Scientist: The target is a Kazal-type serine protease inhibitor family protein from Reichenbachiella sp.

Target sequence: MALFLFIILTHLADPCEENIFLPEEINDRQLIAIAEIDEVFDDEMINYDLTGLRVREVFKGSGNLLIAVDQRNFYFEKGKPYLIFANYERREQLPYISNCSKTNELSKIDSVTLNYLYNSLGTIPCKDPVLKEKMKGGACEKILAPVCGCDGRTYGNKCGMKRNGVLLYTTGKCE

Starting minibinder: PPPLLSVEEFYKKASKIVNKFLRRRYEEETGKSPDEPDVQALIQKDLAIGMAYAVRKHKERLQ

In silico complex, binder last:
């Protein structure tokens, strides 16, 4: 039983180096920030799957004091600054860092990436004709995973949203 | 290796630790005592959100 589930989980954790295009990474994340790791809530008997932050700068989203981290695949070092890419967990509305994000220690982020991030998020419009053109010929799966675009429209999934060139979103239908 | 805590035991221990962190951080962020009602509202909101996640993950480990 457990071995079968473990094998499935390891196969589903395919490599995260899919070379995610940086503008798409920016679009797909609800929280982008530079933060120091203030607390790692871990001890021998308790794993909280939480990390406590001291936020230095927010590029997108809001400065959160707590985030969720899959400790099996990513380990934060207390006291070090990180560039964080996260989305909110659907049920708890807690920022979650997957092992597939570009989250990394700030000192390991190249200057080209940081310059792009600062220039893009300081002036990024909600829609981008380049993204729309990139998606023009592609088909979208009809998976229902609604998102609320920054344009105020609900899309059935991120693929449909990206087809319309929408760069920013929150998980779930627009209210 | 010691057995995992029950959900109740986990919540009691983990919520105290997370609450202590939130009290310190919100005192730093606001400049106010964490016992002030407006600061407590912030703390309790974040605590509820964080603990809901942590409890769900703990329940998954118990199964």
């Amino acid at each position: 039983m457990a071995l079968f589930l473990f094998i499935i989980l390891t196969h589903l954790a395919d490599p995260c180096e899919e070379n995610i295009f940086l503008p798409e990474e920016i679009n797909d994340r609800q929280l982008i920030a530079i933060a120091e790791i203030d607390e790692v809530f871990d001890d021998e008997m308790i794993n909280y799957d939480l990390t406590g932050l001291r936020v230095r700068e927010v590029f997108k989203g809001s400065g959160n004091l707590l985030i969720a981290v899959d400790q099996r695949n990513f380990y934060f070092e207390k006291g070090k600054p990180y560039l964080i890419f996260a989305n909110y967990e659907r049920r708890e509305q807690l920022p979650y860092i997957s092992n597939c994000s570009k989250t990394n220690e700030l000192s390991k982020i190249d200057s080209v990436t940081l310059n792009y991030l600062y220039n893009s998020l300081g002036t990024i419009p909600c829609k981008d004709p380049v993204l729309k053109e990139k998606m023009k010929g592609g088909a979208c799966e009809k998976i229902l995973a609604p998102v609320c675009g920054c344009d105020g429209r609900t899309y059935g999934n991120k693929c449909g949203m990206k087809r319309n060139g929408v760069l920013l979103y929150t998980t779930g239908k627009c209210e | 290796p010691p057995p995992l805590l029950s959900v109740e035991e986990f919540y009691k221990k983990a919520s105290k630790i997370v609450n202590k962190f939130l009290r310190r951080r919100y005192e730093e962020e606001t400049g106010k005592s964490p016992d002030e009602p407006d600061v407590q509202a912030l703390i309790q909101k974040d605590l509820a959100i964080g603990m809901a996640y942590a409890v769900r993950k703990h329940k998954e480990r118990l199964q």

All structures and binding outcomes here are computed predictions rather than experimental measurements.

What happens on changing the binder's lysine 13 to glutamate, arginine 24 to histidine and arginine 56 to glutamine?

Colleague: That is predicted to diminish binding. Glu13 gains contact with target Met45, but Arg24's salt bridge to target Asp38 disappears, as do Arg56's to target Glu89 and Glu92. Removing positive charge probably suits this acidic surface poorly.

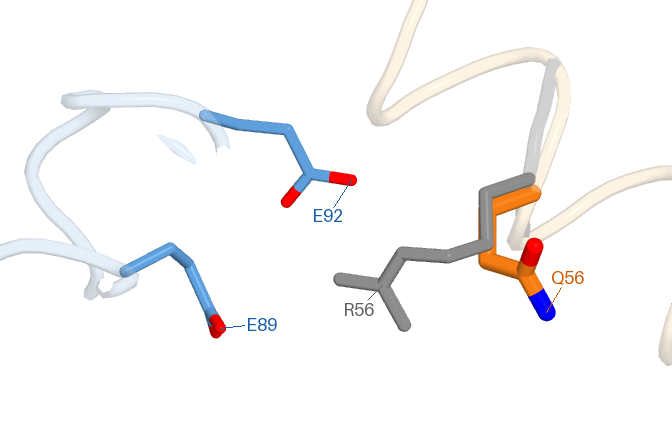
Arginine 56 to glutamine, with the old side chain gray, the new one orange, and target Glu89 and Glu92 blue. Only one of the repeated predictions is pictured each time, with dashes for its possible hydrogen bonds; the text counts only contacts that most of the models share.

Scientist: What about phenylalanine 21 to methionine with leucine 22 to isoleucine?

Colleague: The calculation strongly disfavors it. Met21 loses the ring's contacts with target Asp38, Gly52 and Leu65, while Ile22 only grazes target Leu65 and Leu66, where leucine packed. Both replacements are hydrophobic, so shape seems to matter.

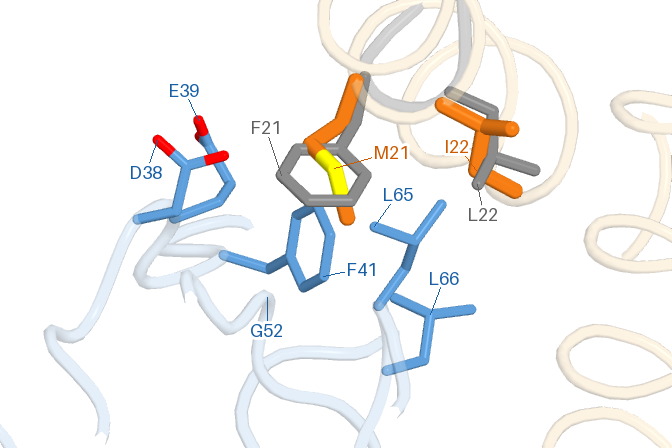
Phenylalanine 21 to methionine and leucine 22 to isoleucine near target Phe41, Leu65 and Leu66, with the old binder overlaid on the new pose.

Scientist: And phenylalanine 21 to tryptophan with alanine 54 to glycine?

Colleague: This is predicted to be tolerated without gain, so the parent sequence stays. Trp21 keeps the ring contacts, reaches target Leu53 and hydrogen-bonds to target Asp38. Binder Arg25 loses its bridge to that aspartate, perhaps offsetting this. Position 54 makes little contact either way.

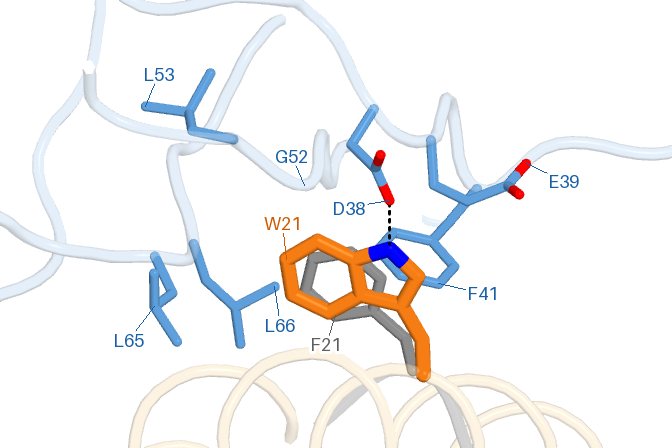
Phenylalanine 21 to tryptophan among target Asp38, Phe41, Leu53 and Leu66.

Scientist: How about phenylalanine 10 to methionine, leucine 22 to tyrosine and glutamate 28 to methionine?

Colleague: Together they are predicted to be very damaging. In the parent sequence, these positions meet target Ile46, the Leu65 and Leu66 pair, and Arg54, respectively. The mutant cannot be placed reliably, so its contacts are unknown.

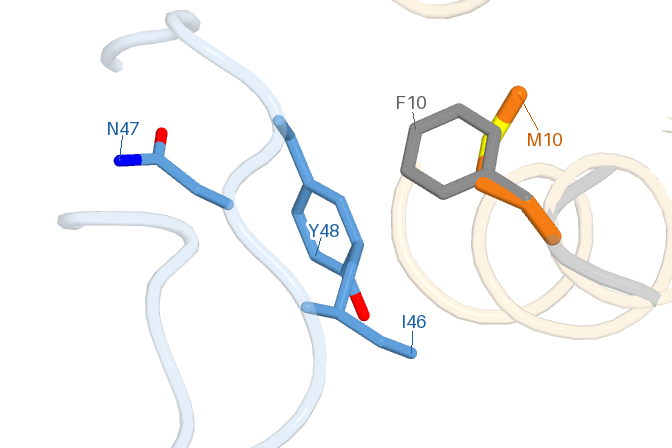
Phenylalanine 10 to methionine near target Ile46, Asn47 and Tyr48, with the mutant overlaid on the earlier pose.

Scientist: What of valine 18 to leucine, tyrosine 26 to methionine and glutamate 28 to aspartate?

Colleague: The calculation disfavors them. Position 18 shifts from target Leu66 to Phe41 and Leu50, and Met26 retains target Leu65. Asp28 loses the salt bridge to target Arg54, plausibly because it is too short.

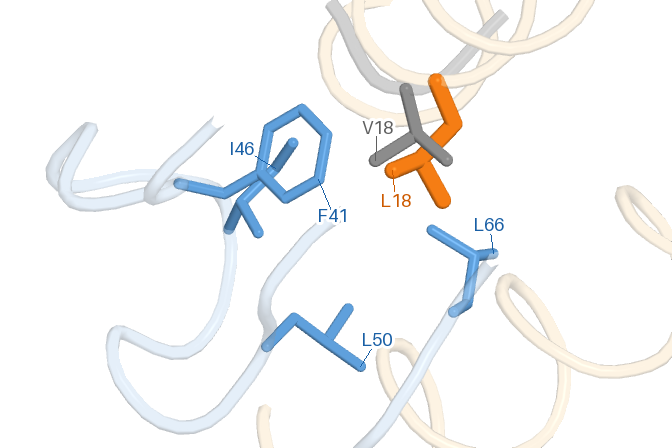
Valine 18 to leucine beside target Phe41, Ile46, Leu50 and Leu66.

Scientist: And aspartate 46 to tyrosine with alanine 54 to lysine?

Colleague: Predicted binding diminishes sharply. Binder position 46 stays marginal, while Lys54 gains a salt bridge to target Asp49 and rests against Leu50. Binder Val18 and Tyr53 lose contact with target Leu66 and Glu89, respectively, so the added bulk may disturb the fit.

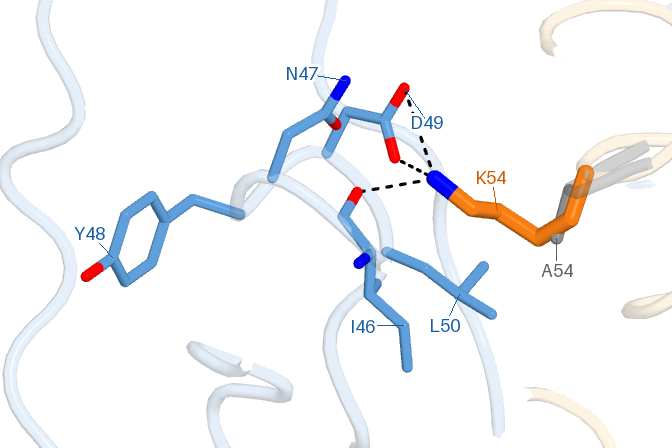
Alanine 54 to lysine near target Tyr48, Asp49 and Leu50.

Scientist: What about leucine 5 to proline, phenylalanine 21 to tyrosine and glutamate 27 to glutamine?

Colleague: This mutant is predicted to boost binding and becomes the parent sequence. Pro5 meets target Met45, whereas leucine had no stable partner. Tyr21 keeps most ring contacts and hydrogen-bonds to target Asp38, and position 27 stays off the interface. Either new contact could help, but neither is isolated.

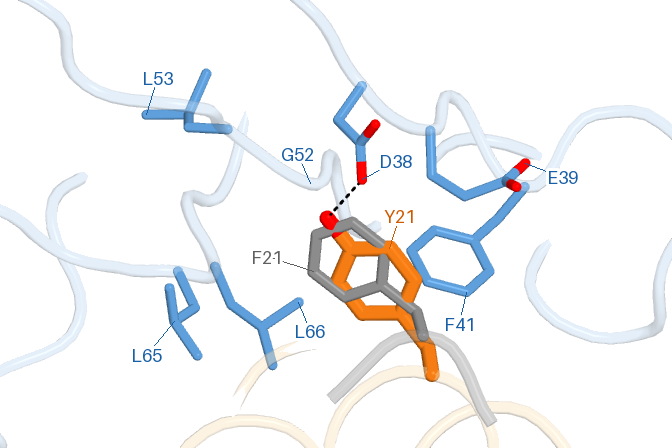
Phenylalanine 21 to tyrosine among target Asp38, Glu39, Phe41 and Leu66.

Scientist: How does leucine 22 to glutamine with glutamate 28 to phenylalanine fare?

Colleague: It is heavily disfavored by the calculation, and no dependable bound structure emerges. It replaces a hydrophobic partner for target Leu65 and Leu66 with a polar one and removes the charge paired with target Arg54. Either could be responsible.

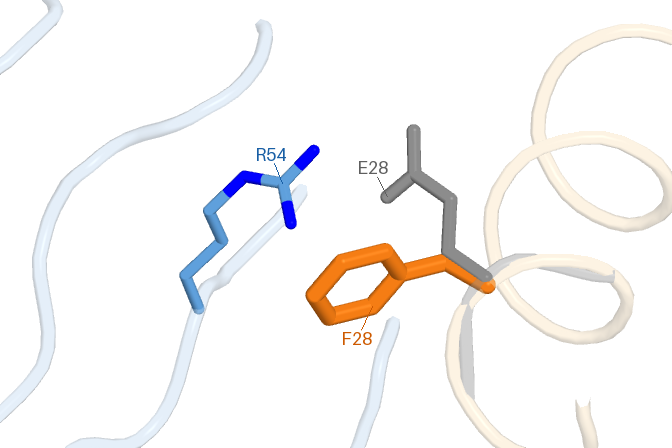
Glutamate 28 to phenylalanine beside target Arg54, with the mutant overlaid on the earlier pose.

Scientist: And arginine 25 to glutamate with alanine 52 to arginine?

Colleague: The pair is predicted to be highly damaging. Arg25 bridged to target Asp38 and hydrogen-bonded to the target's Leu53 backbone. Glu25 pairs with target Arg54 instead, but probably repels Asp38, which also loses its bond to binder Tyr21. Position 52 remains peripheral.

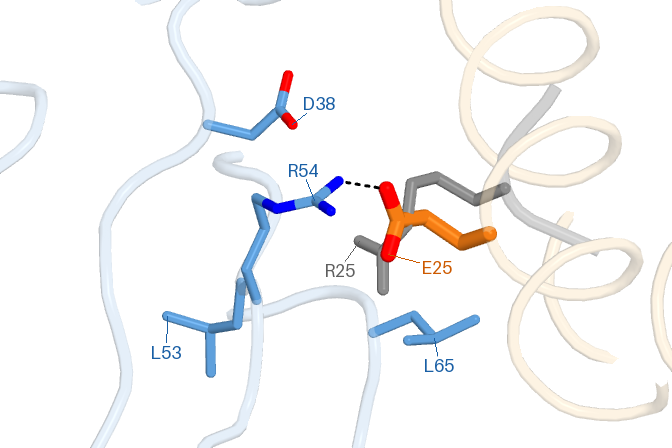
Arginine 25 to glutamate near target Asp38, Leu53, Arg54 and Leu65.

Scientist: What follows from isoleucine 17 to lysine and arginine 56 to aspartate?

Colleague: Predicted binding is about unchanged, and neither is kept. Lys17 trades packing against target Phe41 and Ile46 for the target's Asp43 charge, Asp42 backbone and Tyr48. Arg56 only brushes target Glu92 in this parent sequence, so there may be little to lose when Asp56 disengages.

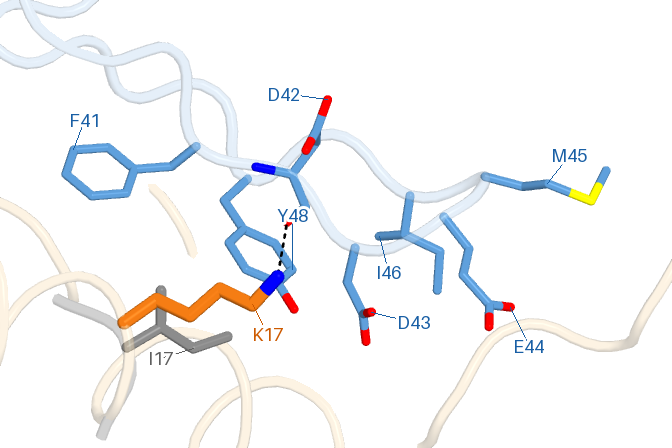
Isoleucine 17 to lysine near target Phe41, Asp42, Asp43 and Tyr48.

Scientist: And valine 18 to alanine with arginine 61 to asparagine?

Colleague: That is predicted to be damaging. Ala18 settles against target Phe41, whereas valine made only glancing contacts. Asn61 gives up the salt bridge to target Asp49, which looks the likelier cost.

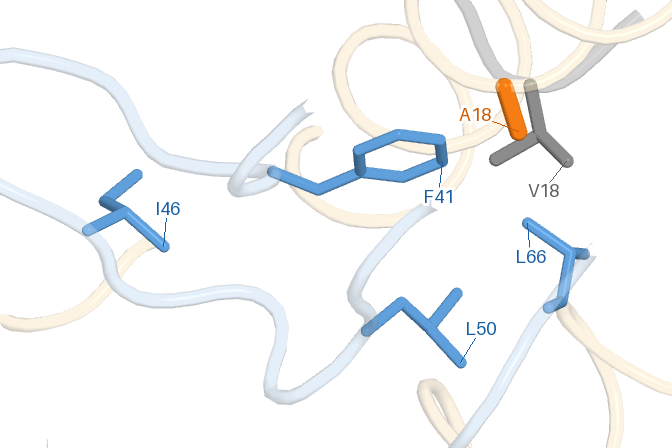
Valine 18 to alanine beside target Phe41, Ile46, Leu50 and Leu66.

Scientist: How about leucine 22 to alanine with glutamate 28 to lysine?

Colleague: It is predicted to diminish binding greatly. Ala22 seems too small to cover target Leu65 and Leu66, and positive Lys28 cannot pair with target Arg54. Binder Arg24 also switches from target Asp38 to Glu39.

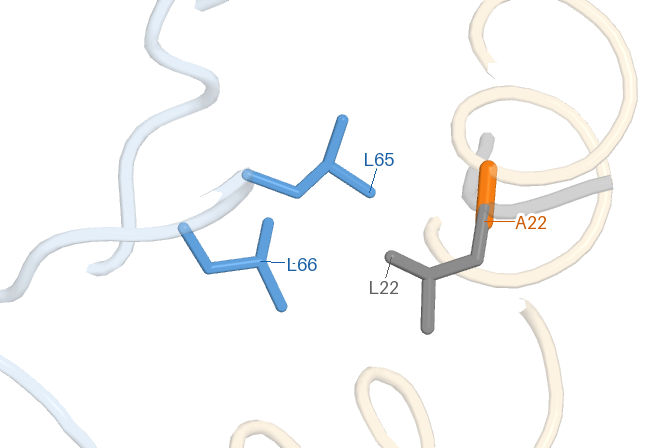
Leucine 22 to alanine beside target Leu65 and Leu66.

Scientist: What about tyrosine 21 to arginine with arginine 61 to glycine?

Colleague: The calculation strongly disfavors this mutant and leaves its placement uncertain. A charged chain replaces the ring that lay against target Phe41 and Leu66, and glycine cannot form a salt bridge to target Asp49. Both are plausible costs.

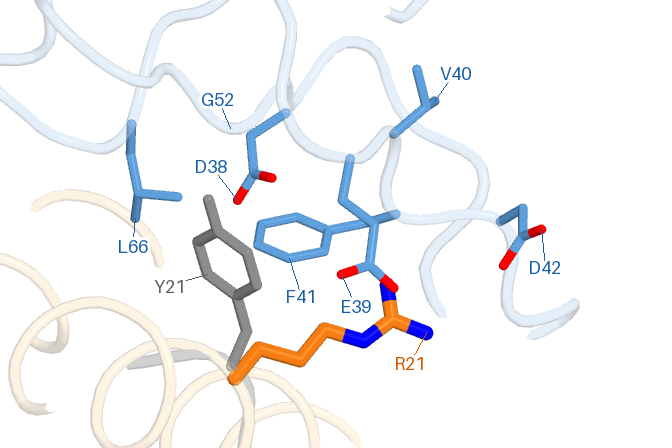
Tyrosine 21 to arginine near target Asp38, Glu39, Phe41 and Leu66.

Scientist: And isoleucine 17 to histidine, arginine 25 to aspartate and lysine 57 to arginine?

Colleague: These are predicted to diminish binding. His17 keeps target Phe41 and adds a hydrogen bond to Glu39, while Arg57 preserves contact with target Asp49. Asp25 pairs with target Arg54 but, like glutamate earlier, turns a salt bridge with target Asp38 into likely repulsion.

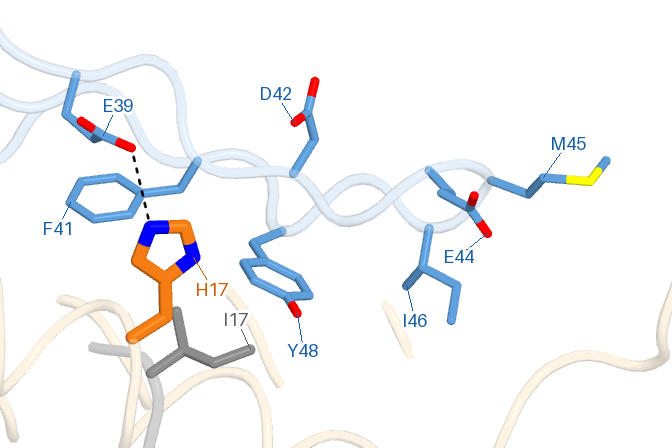
Isoleucine 17 to histidine near target Glu39, Phe41, Ile46 and Tyr48.

Scientist: What of isoleucine 17 to alanine with tyrosine 21 to phenylalanine?

Colleague: The pair is predicted to be advantageous and enters the parent sequence. Ala17 keeps target Phe41 but releases Ile46, and Phe21 exchanges the hydrogen bond to target Asp38 for contact with Leu65. Binder Pro5 and Phe10 move from target Met45 to Ile46, and binder Pro2 takes up Met45. Similar shifts occur in disfavored mutants, so the contacts don't fully explain the gain.

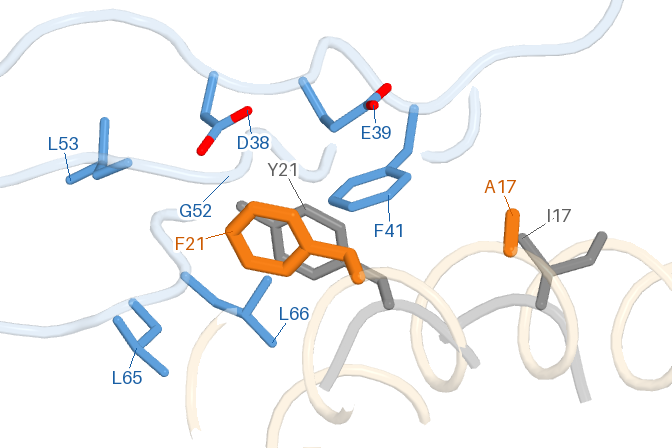
Tyrosine 21 to phenylalanine and isoleucine 17 to alanine near target Asp38, Phe41, Leu65 and Leu66.

Scientist: How do tyrosine 26 to alanine, glutamate 28 to leucine and alanine 52 to leucine fare?

Colleague: They are disfavored by the calculation. Ala26 no longer reaches target Leu65, and Leu28 forfeits the salt bridge to target Arg54. Leu52, like alanine, only skims target Glu92, apparently offering no compensation.

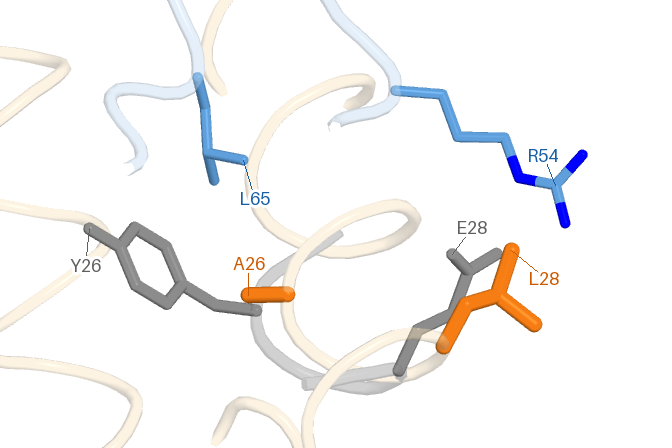
Tyrosine 26 to alanine and glutamate 28 to leucine beside target Arg54 and Leu65.

Scientist: And proline 2 to alanine, lysine 13 to histidine and alanine 52 to leucine?

Colleague: Predicted binding diminishes. Ala2 loses contact with target Met45, and the mostly neutral His13 loses lysine's salt bridge to target Asp43. Either may contribute, while position 52 again hardly engages.

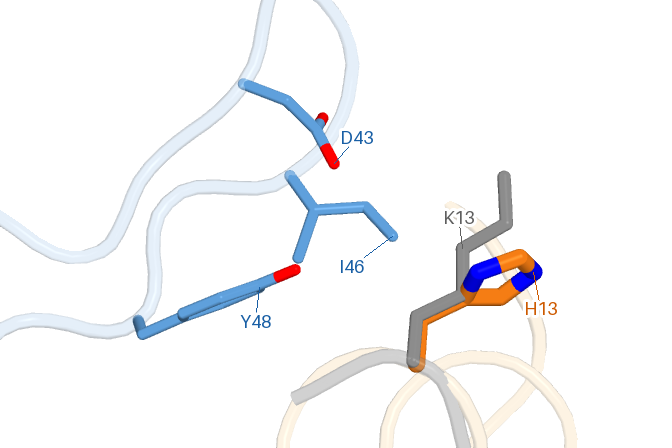
Lysine 13 to histidine near target Asp43, Ile46 and Tyr48.

Scientist: Which design is best overall?

Colleague: The one carrying leucine 5 to proline, isoleucine 17 to alanine and glutamate 27 to glutamine, with Phe21 restored. It is predicted to bind far better than the start, with a confidently modelled interface.

Its sequence: PPPLPSVEEFYKKASKAVNKFLRRRYQEETGKSPDEPDVQALIQKDLAIGMAYAVRKHKERLQ

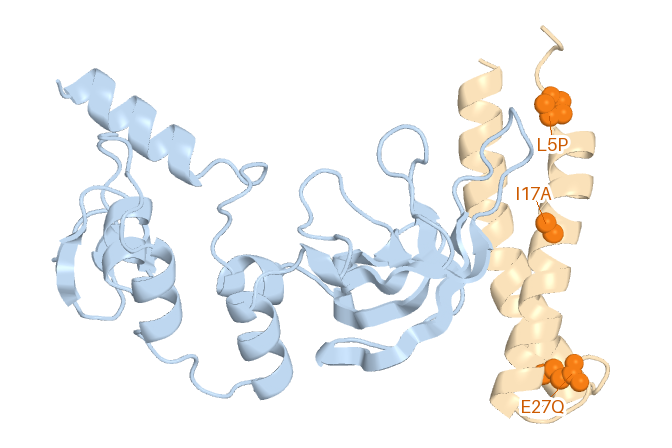
The final complex, with the target pale blue, the binder pale orange and side chains that differ from the start as orange spheres.

Scientist: What does this target want from a binder?

Colleague: The predictions favor a hydrophobic center on the binder's first helix, though grouped substitutions make each position's role an inference. Position 21 suits an aromatic ring against target Phe41, Gly52 and Leu66. Binder Leu22 covers target Leu65 and Leu66, and every mutant replacing it is strongly disfavored. Binder Pro2, Pro5 and Phe10 cover the target loop around Met45 and Ile46, while binder Ile49 and Tyr53 meet target Leu94. Alanine suffices at binder position 17.

Around that center, the predictions favor matched charges: binder Arg24 and Arg25 with target Asp38, binder Lys13 with target Asp43, binder Arg61 with target Asp49, and binder Glu28 with target Arg54. They argue against a nonaromatic residue at 21, an acid at 25, and shortening, neutralizing or reversing Glu28. A new salt bridge is no guarantee of better predicted binding when existing contacts are lost alongside it.